Side-chain replacements in a minibinder against cytochrome c oxidase assembly factor 6 homolog

The target was cytochrome c oxidase assembly factor 6 homolog, from Gnathostomata.

Target sequence: MTAPTAQERKTCWGARDRYWQCLDESNKDSSECRKLRTVFEGSCPQQWINYFDKRRDYLKYKEKMQREGFQPPENVTKL

Starting binder sequence: SPPLSPAERERRKTFALFVILDVAEAELRRKLSPGAAEEGGFQVRQAIIDLSNEGKTVAEIEAVVKEIVRRAINQ

Modelled complex:
Amino acid sequence: MTAPTAQERKTCWGARDRYWQCLDESNKDSSECRKLRTVFEGSCPQQWINYFDKRRDYLKYKEKMQREGFQPPENVTKL
Amino acid sequence: SPPLSPAERERRKTFALFVILDVAEAELRRKLSPGAAEEGGFQVRQAIIDLSNEGKTVAEIEAVVKEIVRRAINQ
């Protein structure tokens, strides 16, 4: 699989940013965010869509931990 | 404690890779111009995606990421 060109990256990242901004504005009319999701899905290769969905989850978790002054744990896997 | 579900294991692997990415991008930003750091960061992200799709372990991916960062800084 070939890497996206600089222009393809610009288009894909821009669509991602608009979609993420809609999600961040709480609430939001789900119809508007669905339109932006469709554009995002059409602008990016599938593997990058999957990557960005996971990245958003991670960034939200990290932002919450930093805002509350809590450092991320050392990824303890023992439970 | 009970063993982690497959979904939880996958989520923890994903978060570990994002930590590796964050560390790599911070080092690139610290040592390179903004444009070079952005390009190096993209190369790291693409490598993480490609190597994950190839079934590489977190440790194997981290090793490749460190080499990408080292080369970008030492160009």

Nothing here was measured: the structures and the outcomes were all computed predictions.

1. The first variant replaced K with Y at position 13, in the binder's first helix, where the lysine had no steady contact with the target. It ranked about level with the starting design, which remained the baseline. The tyrosine found no lasting partner either, probably explaining why the change mattered so little.

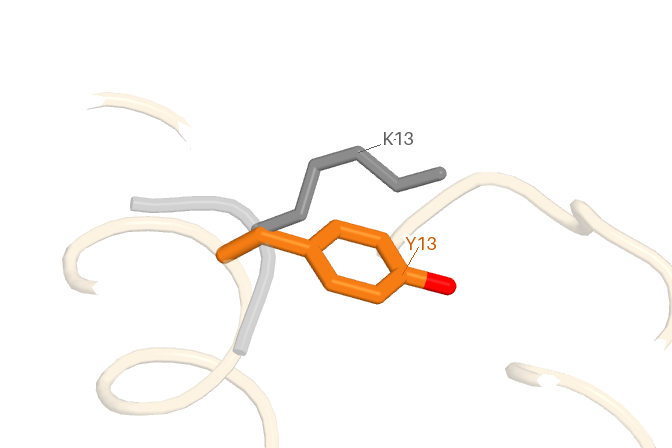
K to Y at position 13, with the old side chain gray and the new one orange; target residues, blue in these close-ups, are too distant to appear here. Here and below, any dashes link polar atoms that lie close in one sampled model; the text goes by what most predictions agree on, which may be fewer bonds.

2. K to Y at position 13 was combined with V to P at position 23 and F to Y at position 42. Of the old residues, only F42, in the second helix, had steady contacts, lying against target P4, R9, W13 and W48. This variant ranked better and became the baseline. Y42 kept the same partners, Y13 grazed target L79, and P23 stayed clear of the target. Binder D22 stopped packing against target Y58, and binder Q46 left target A3. These contacts did not explain the gain, and no single replacement could be credited, although Y13 alone had made little difference.

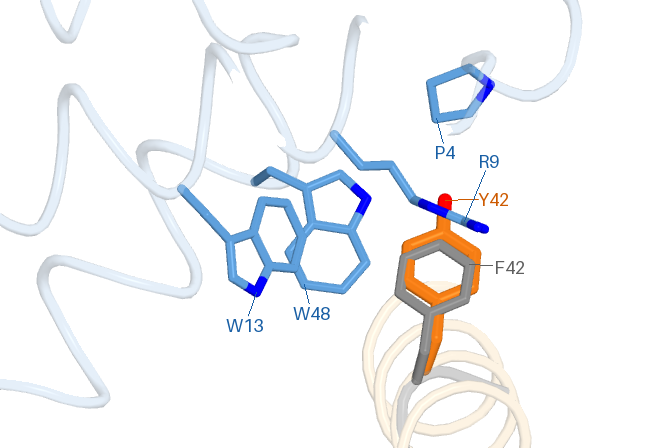
F to Y at position 42, beside target P4, R9, W13 and W48.

3. Next came Y to D at position 13, where the tyrosine only brushed target L79. The ranking hardly moved, and the baseline stood. D13 had no steady contact, and binder D22 lost its hydrogen bond to target Y58. With lysine, tyrosine and aspartate behaving alike, position 13 appeared to contribute little.

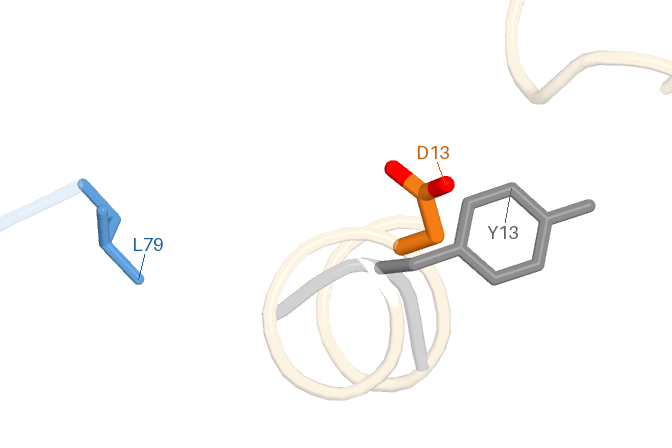
Y to D at position 13, with target L79.

4. Three replacements came together: F to L at position 15, V to M at position 19 and I to Q at position 49. F15 had rested on target D57, Y58 and Y61, V19 had lightly touched target Y58, V76 and T77, and I49 had sat against target Q47, W48 and Y51. The variant ranked far worse. No reliable binding arrangement was predicted, so there were no new contacts to inspect. Losing an aromatic ring on one helix while making the other more polar may have undermined both, but the effects could not be separated.

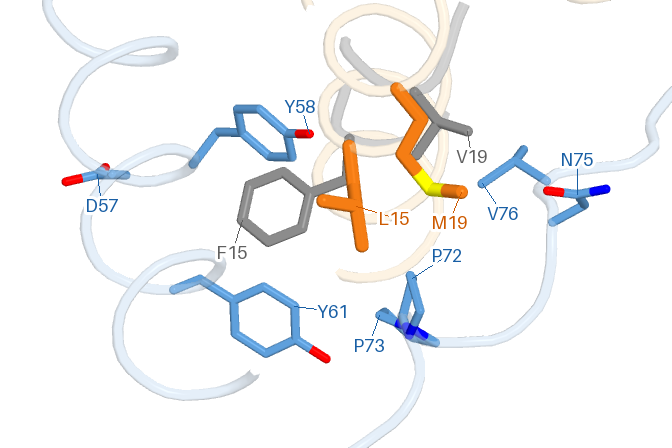
F to L at position 15 and V to M at position 19, near target residues including D57, Y58, Y61 and V76.

5. This variant carried E to W at position 10, F to S at position 15 and N to S at position 53. In the baseline, E10 formed a salt bridge with target K54, F15 covered target D57, Y58 and Y61, and N53 just reached target Q47. It ranked far worse, and the binder could not be placed with confidence. Serine is too small to supply a phenyl ring's packing surface, which made position 15 a plausible cause, though removing the salt bridge may also have mattered.

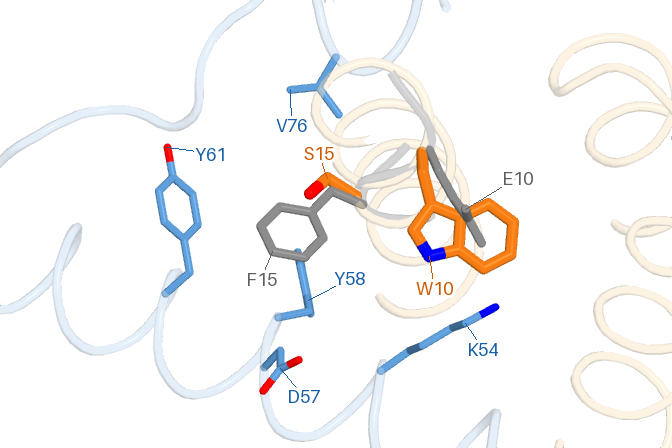
E to W at position 10 and F to S at position 15, overlaid on the baseline pose with target K54, D57, Y58, Y61 and V76.

6. F to D at position 15 was tried with F to M at position 18 and I to M at position 49. F18 had nestled among target Y51, K54, R55 and Y58, while F15 and I49 had the partners given in variant 4. The result ranked far worse than the baseline. The binder adopted a different pose, with D15 grazing target W13 and M18 lying against target R9 and W13, although M49 kept the isoleucine's partners. Both first-helix positions had left the patch around target Y58, suggesting that the phenylalanines had helped hold the helix there.

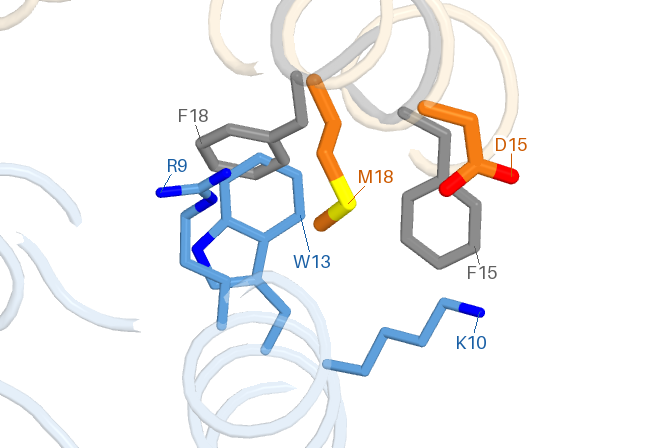
F to M at position 18 and F to D at position 15, with the baseline binder overlaid on the variant's pose near target R9, K10 and W13.

7. N to K at position 53 changed a residue in glancing contact with target Q47. The two designs ranked about equally, so asparagine stayed. Lysine touched the same glutamine just as lightly, and its charge apparently found no use at this edge of the interface.

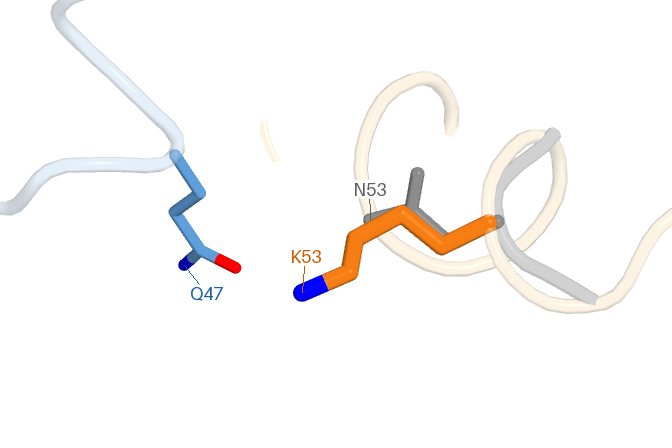
N to K at position 53, next to target Q47.

8. V to E at position 19 replaced a short hydrophobic side chain that only skimmed target Y58, V76 and T77. The variant ranked better and was carried forward as the baseline. E19 both packed against target Y58 and hydrogen-bonded to it, while binder D22 gave up its own hydrogen bond to that tyrosine. Glutamate's reach probably helped, since its methylene groups can lie against a ring while its carboxylate accepts a bond from the hydroxyl.

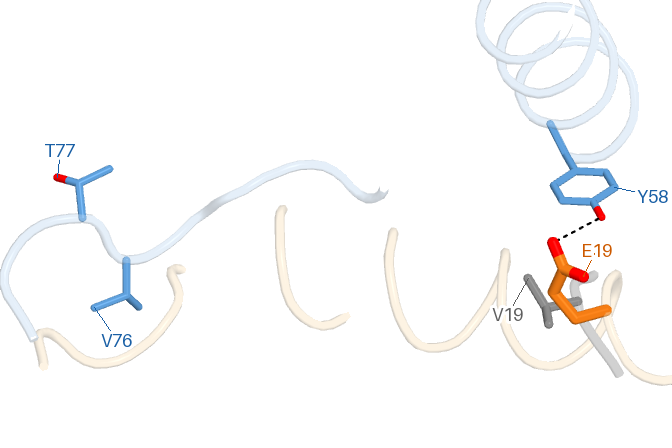
V to E at position 19, with target Y58, V76 and T77.

9. I to E at position 49 altered the side chain seated against target Q47, W48 and Y51. This one ranked far worse. The pose shifted, and E49 kept target Q47 and Y51, with a backbone hydrogen bond to the latter, but lost W48. The salt bridge from binder E10 to target K54 also disappeared. A likely reason was the cost of putting a charge against an aromatic surface that isoleucine had covered.

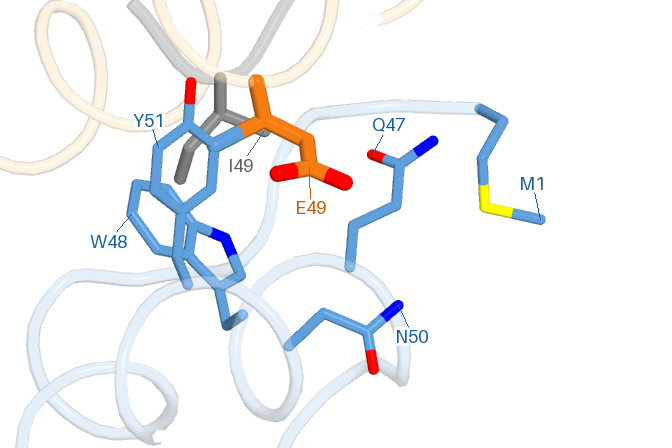
I to E at position 49, among target M1, Q47, W48, N50 and Y51.

10. The next replacement was F to K at position 18, whose ring contacted target Y51, K54, R55 and Y58. A far worse ranking followed, with no dependable pose. Lysine removed the aromatic packing and would have brought a positive charge close to target K54 and R55. Either could have hurt, and this single replacement showed that F18 mattered in its own right.

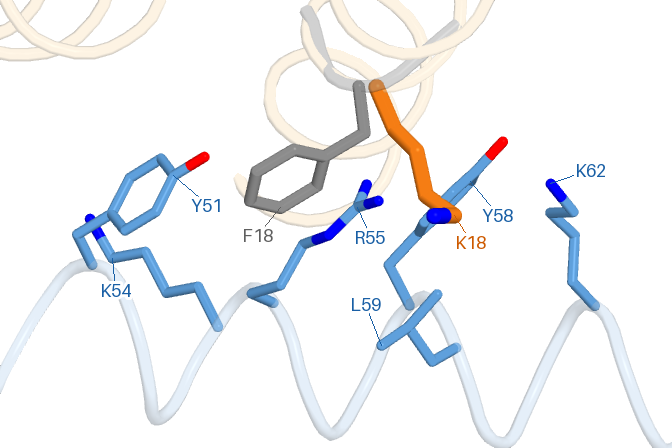
F to K at position 18, overlaid on the baseline pose with target residues including Y51, K54, R55 and Y58.

11. E to L at position 25 changed a first-helix residue with no steady target contact. It ranked better, giving a new baseline. Leucine made no lasting contact either, but binder R45 now packed against target W13, and binder Y42 lost target P4. The contacts offered no clear explanation; an indirect effect on the stability or seating of the helices was possible.

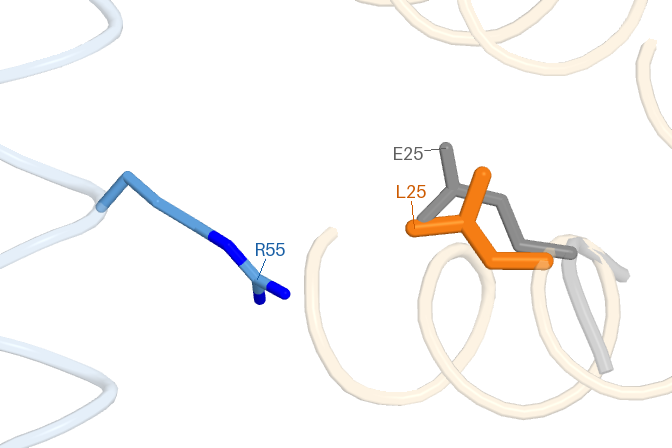
E to L at position 25, with target R55.

12. With N to H at position 53, the residue at the fringe of target Q47 was changed again. The ranking was essentially unchanged, and the baseline was kept. Histidine made the same faint contact as asparagine and lysine, consistent with a tolerant peripheral site.

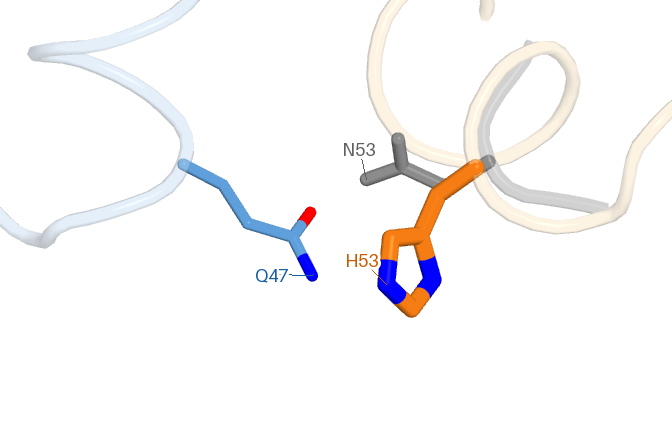
N to H at position 53, beside target Q47.

13. I to K at position 49 exchanged the branched side chain on target Q47, W48 and Y51 for a long, basic one. The variant ranked far worse. K49 hydrogen-bonded to target Q47 and packed against it and W48, but lost Y51. Binder R45 also left target W13, and binder Q46 lost its hydrogen bond to target W48. Both charges had now fared badly here despite making new hydrogen bonds, suggesting that the site needed nonpolar coverage of both rings.

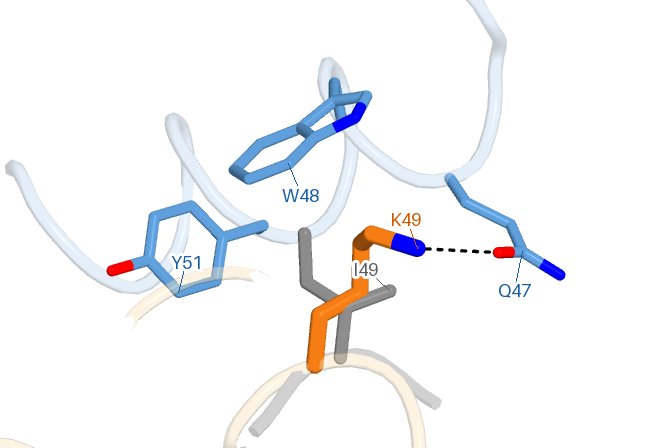
I to K at position 49, against target Q47, W48 and Y51.

14. D to L at position 50 replaced an aspartate that scarcely reached target Q47. It ranked about the same and was not retained. Leucine's contact was equally slight, so the extra hydrophobic surface probably went unused. The hydrogen bond between binder Q46 and target W48 vanished without evident cost.

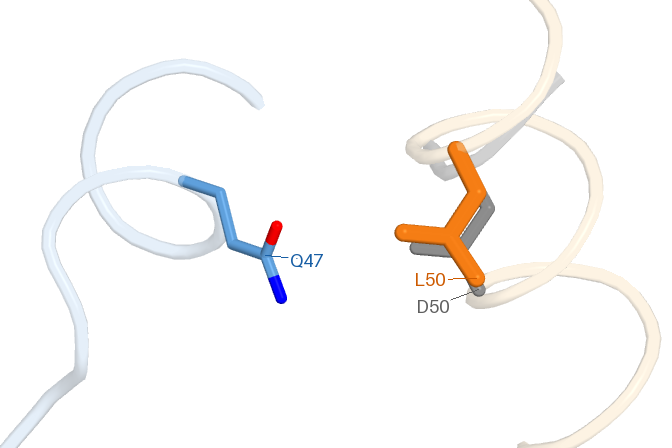
D to L at position 50, near target Q47.

15. This variant combined E to D at position 10, Y to E at position 42 and R to L at position 45. E10 had paired with target K54, Y42 had lain against target R9, W13 and W48, and R45 against target W13, W48 and Y51. Together they ranked far worse. D10 preserved the salt bridge, and L45 contacted target W48, Y51 and L79. E42 packed and formed a salt bridge with target R9 but touched neither tryptophan. Elsewhere, binder E39 lost its bridge to target R9, binder E38 met target W13, and binder D22 came near the like-charged target E74. Loss of the ring at position 42 was a reasonable suspect, though it was not tested alone.

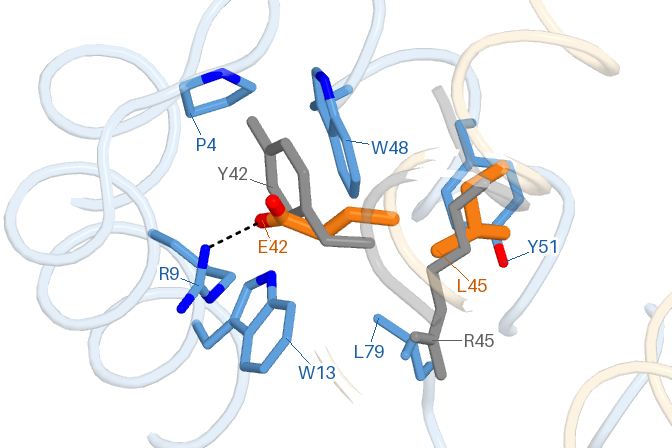
Y to E at position 42 and R to L at position 45, with target P4, R9, W13, W48, Y51 and L79.

16. Q to F at position 46 replaced a glutamine that leaned on target W48 and hydrogen-bonded to it. Against the baseline, it ranked far worse. F46 contacted target M1, Q47 and W48 in a shifted pose. Binder E8 and R11 reached target Y61, binder F15 traded target D57 for K62, and the salt bridges from binder D22 to target K62 and binder E39 to target R9 broke. Since the glutamine's hydrogen bond had been dispensable in variant 14, displacement by the bulky ring seemed the likelier cause.

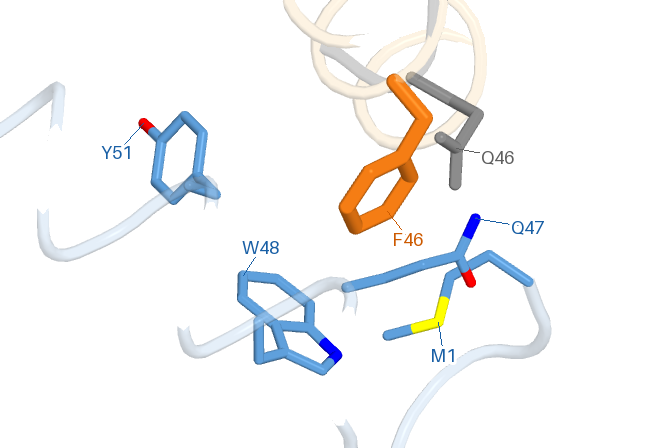
Q to F at position 46, with the baseline binder overlaid on the variant's pose near target M1, Q47, W48 and Y51.

17. Y to F at position 42 came with R to S at position 45 and N to K at position 53. Y42 and R45 had shared target W13 and W48, also reaching target R9 and Y51 respectively, while N53 brushed target Q47. The ranking held roughly steady, leaving the baseline in place. F42 covered target P4, R9, W13 and W48, S45 packed against target W48 and Y51 and hydrogen-bonded to the latter, and K53 stayed marginal. Binder R9, E10 and R12 picked up contacts with the target's C-terminal tail. Compared with variant 15, this suggested that R45 could be spared when position 42 stayed aromatic, although the added contacts may have compensated.

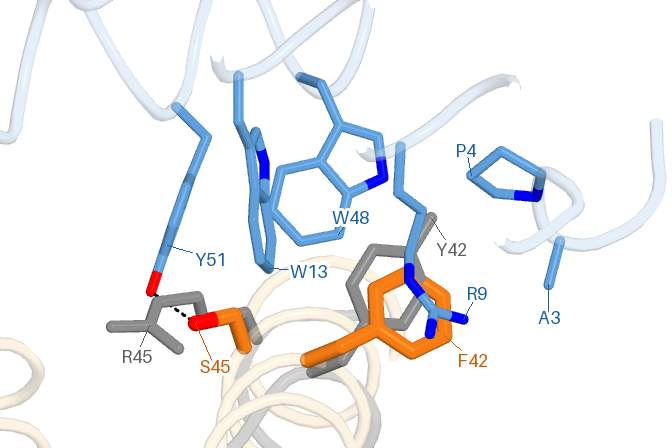
Y to F at position 42 and R to S at position 45, with target A3, P4, R9, W13, W48 and Y51.

18. D to W at position 22 replaced the aspartate that formed salt bridges with target R55 and K62. The variant ranked far worse. W22 packed against target Y58, and binder Y42 regained target P4, but both bridges were gone. The added packing apparently could not make up for a negative charge beside two basic residues.

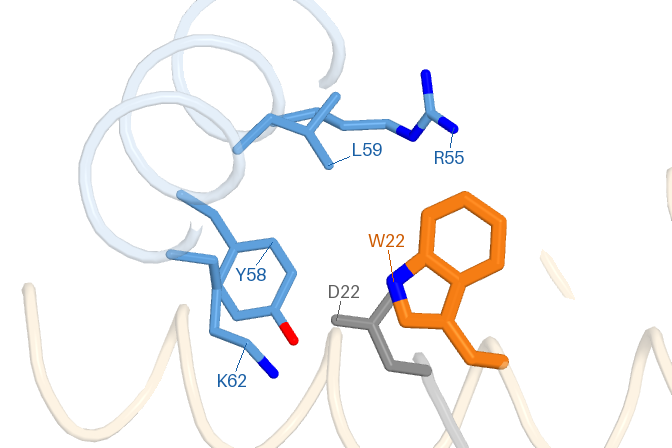
D to W at position 22, among target R55, Y58, L59 and K62.

The best design overall was variant 11, which ranked far better than the start and had a confidently predicted interface. It carried K to Y at position 13, V to E at position 19, V to P at position 23, E to L at position 25 and F to Y at position 42.

Final binder sequence: SPPLSPAERERRYTFALFEILDPALAELRRKLSPGAAEEGGYQVRQAIIDLSNEGKTVAEIEAVVKEIVRRAINQ

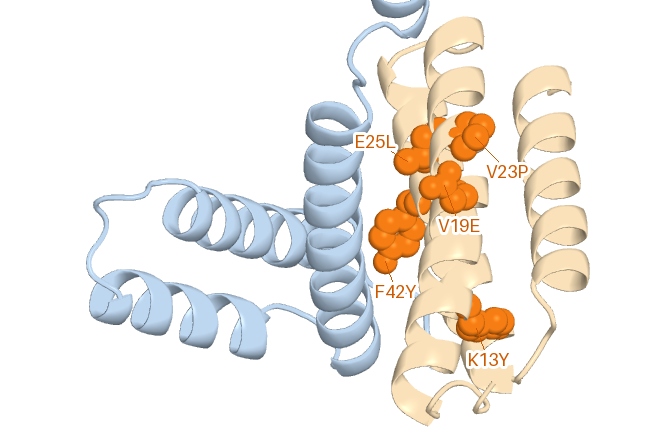
The whole final complex, with the target pale blue, the binder pale orange and the side chains that differ from the start as orange spheres.

The predictions favored a binder that covered the target's aromatic residues with nonpolar side chains and met the surrounding basic residues with acids. On the first helix, this meant phenylalanine at position 18 against target Y51 and Y58, and probably at position 15 against target Y58 and Y61, though F15 was never changed alone. Beside them, the favored residues were glutamate at position 19 for target Y58 and aspartate at position 22 for target R55 and K62. Binder E10 and E39 added salt bridges to target K54 and R9, whose separate value was untested.

On the second helix, the predictions favored hydrophobic isoleucine at position 49 over target W48 and Y51, glutamine rather than a bulky ring at position 46, and apparently either tyrosine or phenylalanine at position 42 against target R9, W13 and W48. Leucine at position 25 helped without a steady contact, while positions 13, 50 and 53 tolerated the single replacements tried. The changes to avoid were either charge at position 49, lysine at position 18, phenylalanine at position 46 and trading the acid at position 22 for hydrophobic bulk.